# A nanobody against Lactococcus lactoylglutathione lyase

An asparagine on a strand of Lactococcus lactoylglutathione lyase was the most distinctive residue of this site: in the starting model, the nanobody's CDR2 and CDR3 loops converged on it, and both formed hydrogen bonds with it. All structures and binding outcomes here were predicted by computation, with no experimental measurement.

Target sequence: MITLNVNSLVNAEIFWKTLGLEDEIALNEAPESVPQNLAVEVKHLKEIYDKVVDLGLALSPITATADHRQLFSFVGPEGNLFILIEQEQK

Starting nanobody: DVQLVESGGGSVQAGGSLRLSCAASGKTSSLYVMGWFRQAPGKEREGVAAGWTAIPVTYYADSVKGRFTVSLDNAENTVYLQMNSLKPEDTALYYCAATSKANYNDGNVNDYNYWGQGTQVTVSS

A model of the two together, with the target as the first chain:
């Protein structure tokens, strides 16, 4: 589990719960933190992708790593870049 | 069973340039990030720069932004660090690092699971 430093704990808790990822990210309130690049392994990448599209956030197309894991990136509300990588089933 | 081999370290006067290279071999298709850390005497190992293999995302420590450039050659499984405008405080042992972990924070030494032996960079005034 990665730790994300956030300026607003309340807004971050709502955001990650909306994506269904509240159990995948630990939040730490740090009001003057700078944006980070973070990767998170997720089980339902396409479902989450559709939610990010519905939120109107800047995001990448879905692509794949050299070992064929699907991923996409998006910019969160505080400017952090998130890279979501689908959990390997095989 | 990934091996990382650095080259390109050395001594240079302040204001000079060096280019580090790190070639990966073995099970390289699982590497998601390749990058560079450094450790000066008496200091903790710190992240310098990193690049993602699958997307054009990079990370730089504030102390090197505008002076250092990280680049990847995926066909050769090689990461480079171009170091320009070098300062004495850049003197350190530079480590190539890579991760196959899908949970990762930029610059976090604990998220990298493959390491080179390090190459010394010395910048004299």
């Amino acid at each position: 589990m990665i730790t994300l430093n956030v300026n607003s704990l309340v807004n971050a808790e709502i955001f990650w719960k909306t994506l269904g990822l509240e159990d995948e990210i630990a939040l730490n309130e740090a009001p003057e933190s700078v944006p980070q690049n973070l990767a998170v392994e997720v089980k339902h990448l396409k479902e989450i992708y559709d939610k990010v599209v519905d939120l109107g956030l800047a995001l990448s197309p879905i692509t794949a790593t050299a070992d064929h894991r699907q991923l996409f990136s998006f910019v969160g509300p505080e400017g952090n870049l998130f890279i979501l990588i689908e959990q390997e089933q095989k | 069973d990934v091996q990382l081999v650095e080259s390109g370290g050395g001594s240079v006067q302040a204001g000079g340039s060096l280019r580090l290279s790190c070639a990966a071999s073995g099970k390289t298709s699982s590497l998601y990030v390749m990058g560079w850390f450094r450790q000066a005497p008496g200091k903790e190992r710190e992240g310098v720069a990193a690049g993602w293999t699958a997307i054009p995302v990079t990370y730089y420590a504030d102390s090197v932004k505008g002076r250092f450039t990280v680049s990847l050659d995926n066909a050769e499984n090689t990461v480079y660090l171009q170091m320009n405008s070098l300062k004495p405080e850049d003197t350190a042992l530079y480590y190539c690092a890579a991760t196959s972990k899908a949970n990762y924070n930029d610059g976090n030494v604990n998220d990298y699971n493959y390491w080179g032996q390090g190459t010394q960079v010395t910048v004299s005034s």

Numbering runs sequentially along each chain, without an antibody scheme, which makes that asparagine N37. The binder's CDR3 lay along target residues N37 to E41, pairing backbone with backbone. CDR2 covered a hydrophobic patch that included target L81, I83 and I85, while CDR1 reached target T65 to R69. This design was the first lead.

## N105->E

N105->E scored below the starting design. Binder N105, in CDR3, had hydrogen-bonded to the backbone of target T3 and rested against L38. The variant could not be placed reliably, so its contacts were unknown. Glutamate lacks asparagine's side-chain hydrogen-bond donor and adds length and charge, any of which may have mattered.

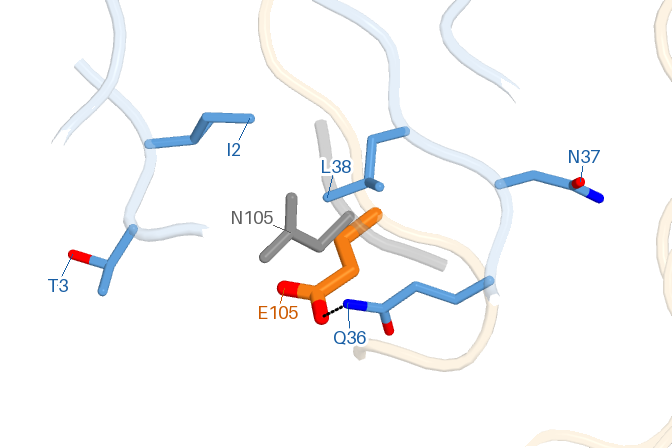
N105->E, with the old side chain in gray, the new one in orange, and target I2, T3, Q36, N37 and L38 in blue. Dashes in these pictures mark polar contacts in a single prediction; only those that persist from model to model count as bonds in the text.

## D106->R

With D106->R, the nanobody was expected to be a much weaker binder. Binder D106 had anchored CDR3 to target N37 through backbone pairing, further hydrogen bonding and close packing. No dependable pose emerged with arginine, whose long, positive side chain probably could not reproduce that compact arrangement.

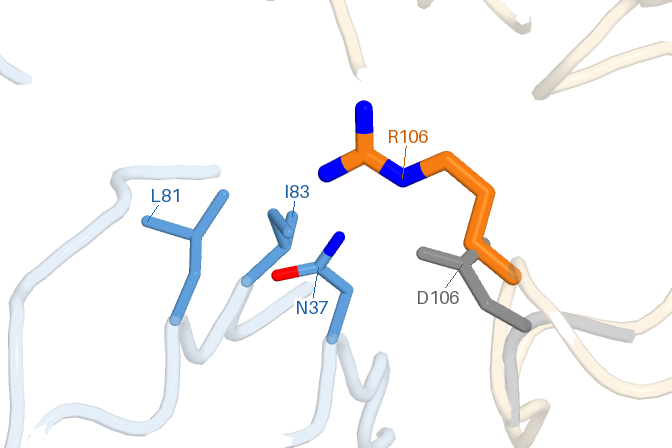
D106->R beside target N37, L81 and I83.

## N103->K

The N103->K variant scored below the current lead. In CDR3, N103 had lain against target E41 and hydrogen-bonded to its backbone. Lysine near a glutamate might seem attractive, but the binding geometry became uncertain. A backbone partner close at hand may call for a shorter side chain.

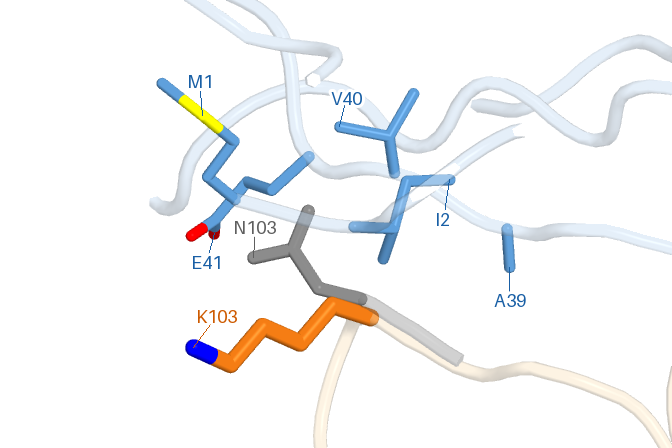
N103->K near target M1, I2, A39, V40 and E41.

## Y32->K + Y59->D + D106->F

Together, Y32->K + Y59->D + D106->F scored far below the current lead. Binder Y32, in CDR1, had contacted target T65 and hydrogen-bonded to D67 and R69. Y59, in CDR2, had only grazed target N37, which D106 engaged closely. The new complex was too uncertain to interpret. Losing D106 again was a plausible cause, but its share could not be separated out.

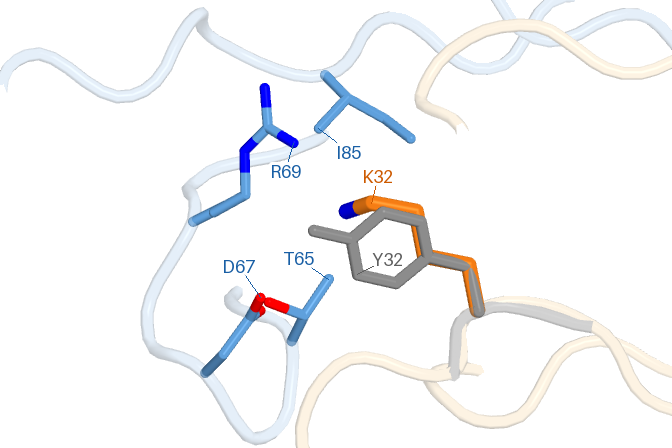
Y32->K near target T65, D67, R69 and I85, with the variant laid onto the earlier design's pose.

## I55->W + V57->M + A102->N

A much weaker binder was expected from I55->W + V57->M + A102->N. In CDR2, I55 had sat against target L71 and I83, and V57 against L81. In CDR3, A102 had paired with the backbone of target V40 and E41. Every replacement added bulk, so crowding was possible, although there was no trustworthy pose to show it.

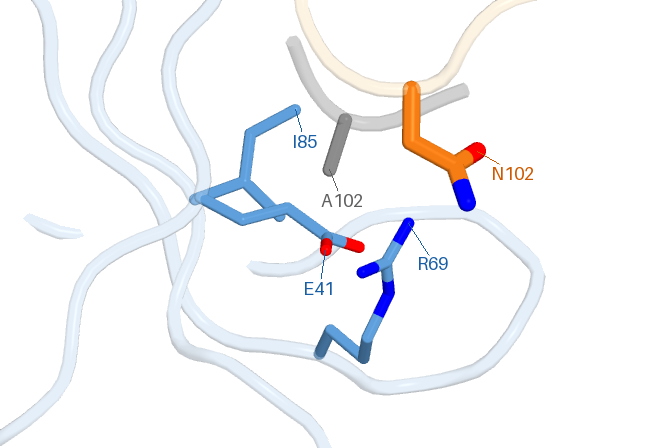
A102->N among target E41, R69 and I85.

## Y104->F

Y104->F scored far above the starting design and became the current lead. Both tyrosine and phenylalanine at this CDR3 position lay against target A39 and paired with its backbone, so the contacts did not explain the gain. The replacement removed only a hydroxyl. One possibility is that this group had been partly shielded from water without finding a hydrogen-bond partner, which is generally costly.

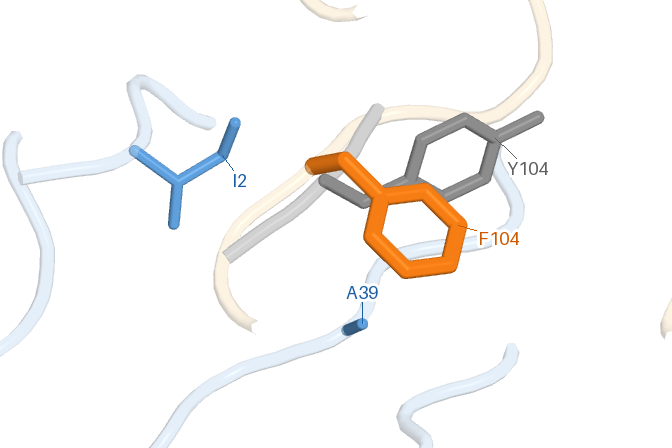
Y104->F next to target I2 and A39.

## S29->Y + A54->V + N103->M

The combination S29->Y + A54->V + N103->M scored far below the new lead. In CDR1, S29 had brushed target A66 and D67, whereas tyrosine found no lasting partner. In CDR2, V54 kept alanine's contact with target T65 and added L71. M103 gave up the hydrogen bond to the target's E41 backbone and instead touched M1, E24 and V40. Binder Y32 also lost its contact with T65. The added packing apparently did not repay these losses, though no single replacement could be blamed.

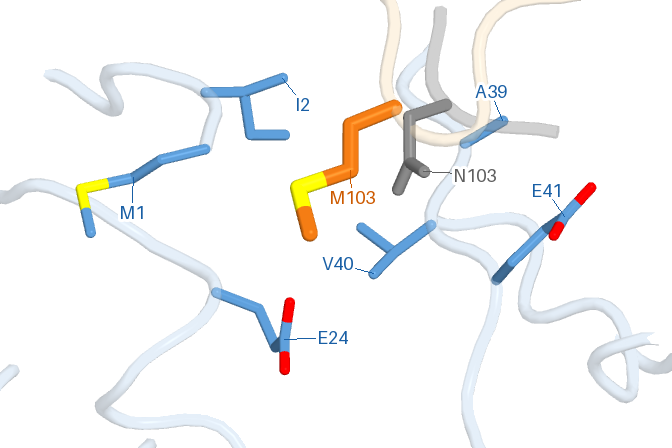
N103->M with target M1, I2, E24, A39, V40 and E41.

## A102->I

A102->I was expected to give a weaker binder than the current lead. Alanine and isoleucine both touched target E41, and binder Y32 gained contact with target D67, so the contacts offered no clear cause. A branched side chain may have fitted awkwardly where CDR3 ran close to the target strand.

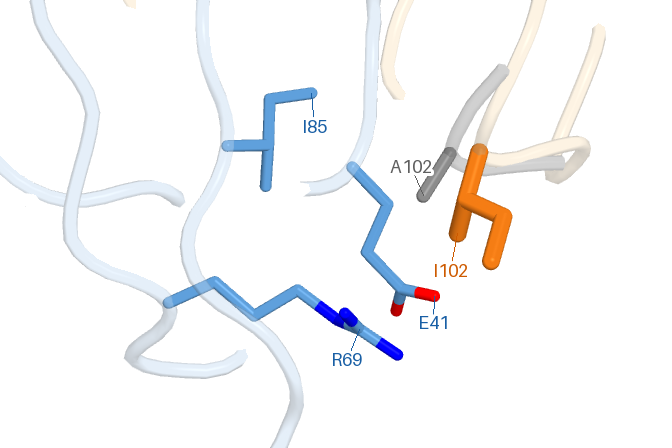
A102->I beside target E41, R69 and I85.

## Y32->W + N103->D + D106->Q

The variant carrying Y32->W + N103->D + D106->Q scored far below the current lead. Each original residue had hydrogen-bonded to the target: Y32 to D67 and R69, N103 to the E41 backbone, and D106 to N37. No convincing pose was found afterward. Disturbing these bonds together, or placing an acid near E41, could have been responsible.

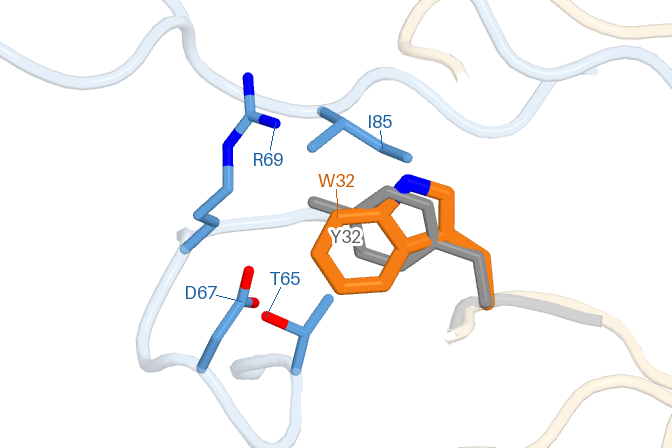
Y32->W, superimposed on the earlier design's pose, with target T65, D67, R69 and I85.

## N103->S

N103->S scored above the current lead and was carried forward with F104. Serine kept the hydrogen bond to the backbone of target E41 while giving up asparagine's packing against that residue. Elsewhere, binder Y32 gained contact with target D67. A smaller polar side chain may have supplied the useful bond while letting the loop settle more comfortably.

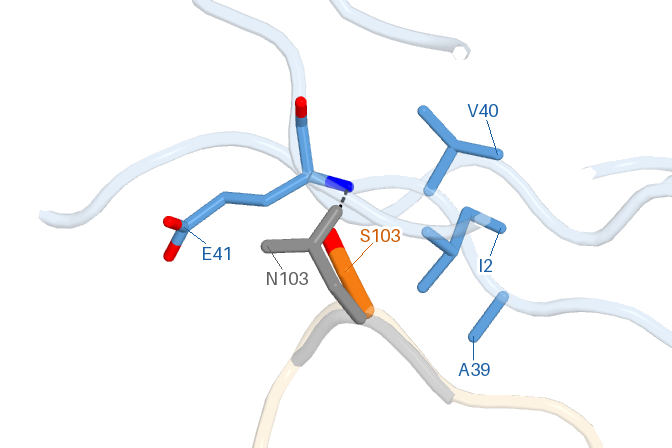
N103->S near target I2, A39, V40 and E41.

## A102->I alongside S103

In the serine-bearing lead, A102->I was expected to produce a much weaker binder. Alanine had touched target E41 and paired with its backbone. Isoleucine touched E41, R69 and I85, but the backbone bond disappeared, and binder S29 lost its contacts with target A66 and D67. Both isoleucine variants suggested that there was little room at this position.

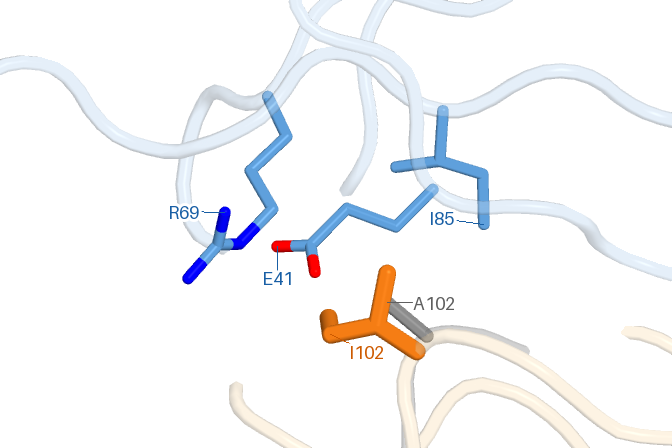
A102->I in the S103 background, with target E41, R69 and I85.

## S29->F

S29->F scored far below the current lead. Binder S29 had rested on target A66 and paired with the backbone of D67, while the variant's placement was unresolved. A large ring may not have suited this part of CDR1, a reading consistent with the earlier combination that contained Y29.

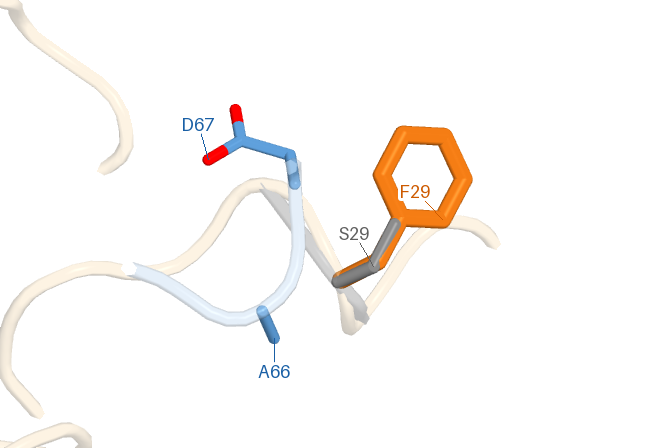
S29->F beside target A66 and D67, with the variant overlaid on the earlier design's pose.

## V33->A + M34->R + A54->D

A stronger binder was expected from V33->A + M34->R + A54->D, and all three joined S103 and F104 in the current lead. CDR1 positions 33 and 34 made no persistent contact with the target before or after. D54 retained alanine's contact with target T65 and added a hydrogen bond to the A66 backbone, while binder S29 let go of A66 and D67. Aspartate is well suited to accepting a bond from a backbone NH, but the CDR1 replacements could also have helped by reshaping their loop. The gain belonged to the set.

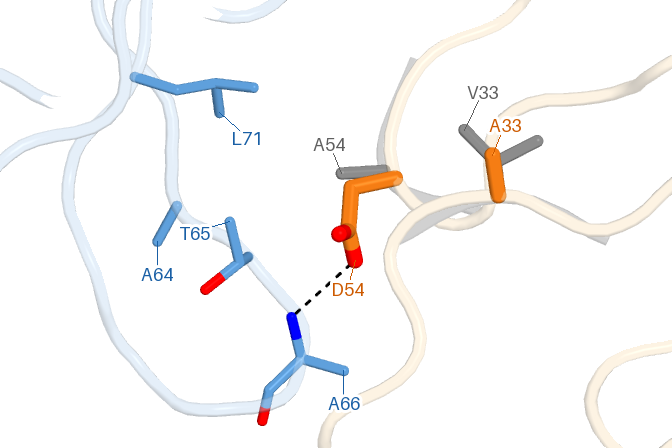
A54->D and V33->A, shown with target A64, T65, A66 and L71.

## S103->K

The S103->K variant scored far below the current lead. Lysine lost serine's bond to the target's E41 backbone, reaching instead to M1, I2 and V40 and forming a salt bridge with E24. Binder Y32 exchanged its contacts with target T65 and D67 for new ones with E41 and R69, and binder I55 gained target L71. The salt bridge apparently could not compensate for the lost bond and rearranged interface.

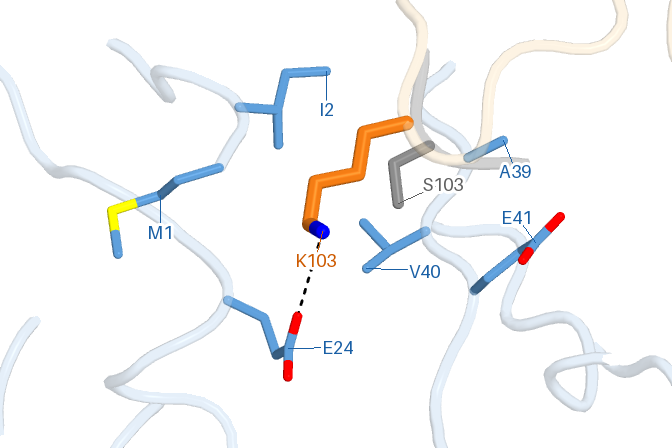
S103->K among target M1, I2, E24, A39, V40 and E41.

## Y32->E

Y32->E scored about level with the current lead and was not kept. Tyrosine had lain against target T65, D67 and I85 and hydrogen-bonded to D67 and R69; glutamate made only a salt bridge with R69. Binder D54 lost its contacts with target T65 and A66, while N105 regained its bond to the target's T3 backbone. These gains and losses may have roughly cancelled.

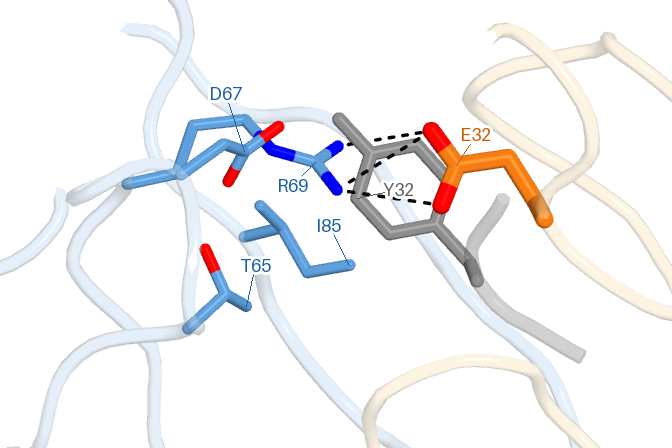
Y32->E with target T65, D67, R69 and I85.

## S103->Y

With S103->Y, a much weaker binder was expected. Tyrosine touched target M1, I2 and V40 and hydrogen-bonded to E24, at the cost of serine's bond to the E41 backbone. Binder Y32 and I55 changed partners just as they had with lysine. That such different side chains caused the same rearrangement pointed to size as the likely problem.

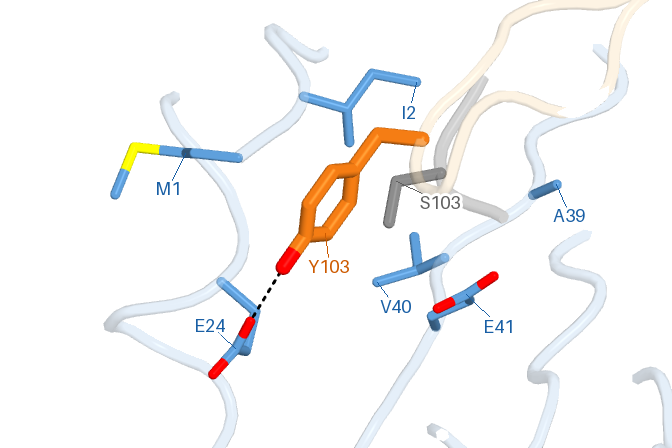
S103->Y near target M1, I2, E24, A39, V40 and E41.

## Y59->W

Y59->W scored about the same as the current lead, which stayed in place. Either ring at this CDR2 position only skimmed target N37, so the replacement probably had little opportunity to affect the interface.

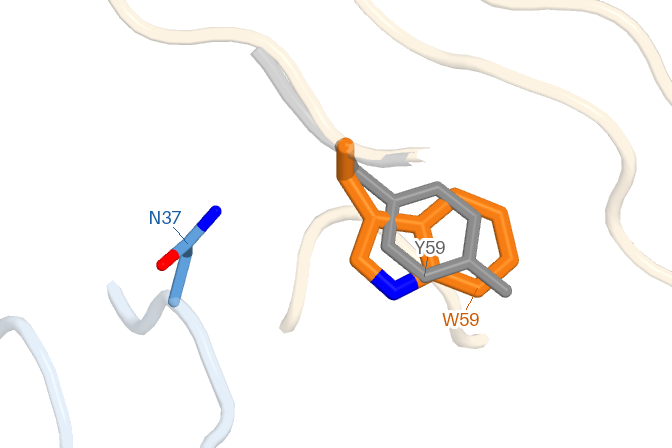
Y59->W beside target N37.

## The resulting design

The best design carried V33->A + M34->R + A54->D + N103->S + Y104->F. It scored far above the starting nanobody, and its interface was predicted with confidence.

Final sequence: DVQLVESGGGSVQAGGSLRLSCAASGKTSSLYARGWFRQAPGKEREGVAAGWTDIPVTYYADSVKGRFTVSLDNAENTVYLQMNSLKPEDTALYYCAATSKASFNDGNVNDYNYWGQGTQVTVSS

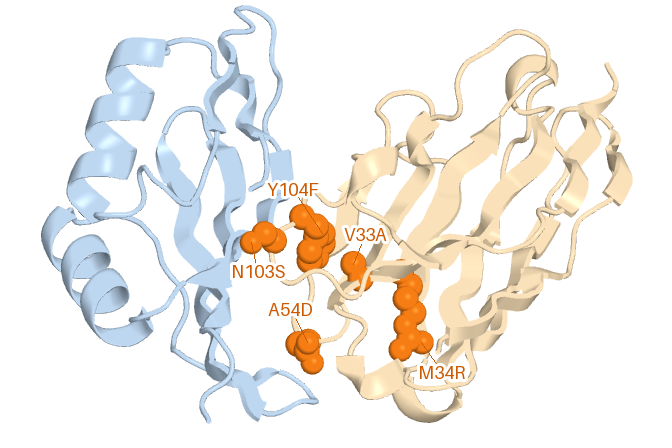
The whole final complex, with the target in pale blue, the binder in pale orange, and side chains that differ from the start as orange spheres.

## What this target wanted from a binder

The predictions favored a CDR3 that followed the target strand from N37 to E41 closely. That meant a small alanine at binder position 102, a short polar serine at 103 for the E41 backbone, and phenylalanine at 104 against A39. They also favored keeping asparagine at 105 beside target Q36 and L38, and aspartate at 106 on N37.

In CDR2, hydrophobic W52, I55 and V57 covered target A39, I83 and L81, and the T58 backbone bonded to N37, although none of these was tested alone. Aspartate at 54, reaching the target's A66 backbone, was favored in company with A33 and R34. Binder position 32 could engage target R69 through either tyrosine or glutamate, and position 59 accepted either ring tried.

The predictions argued against isoleucine at 102, long or bulky side chains at 103, glutamate at 105, arginine at 106 and aromatic rings at 29. Above all, they favored preserving hydrogen bonds to the target's backbone over gaining extra contacts with larger side chains.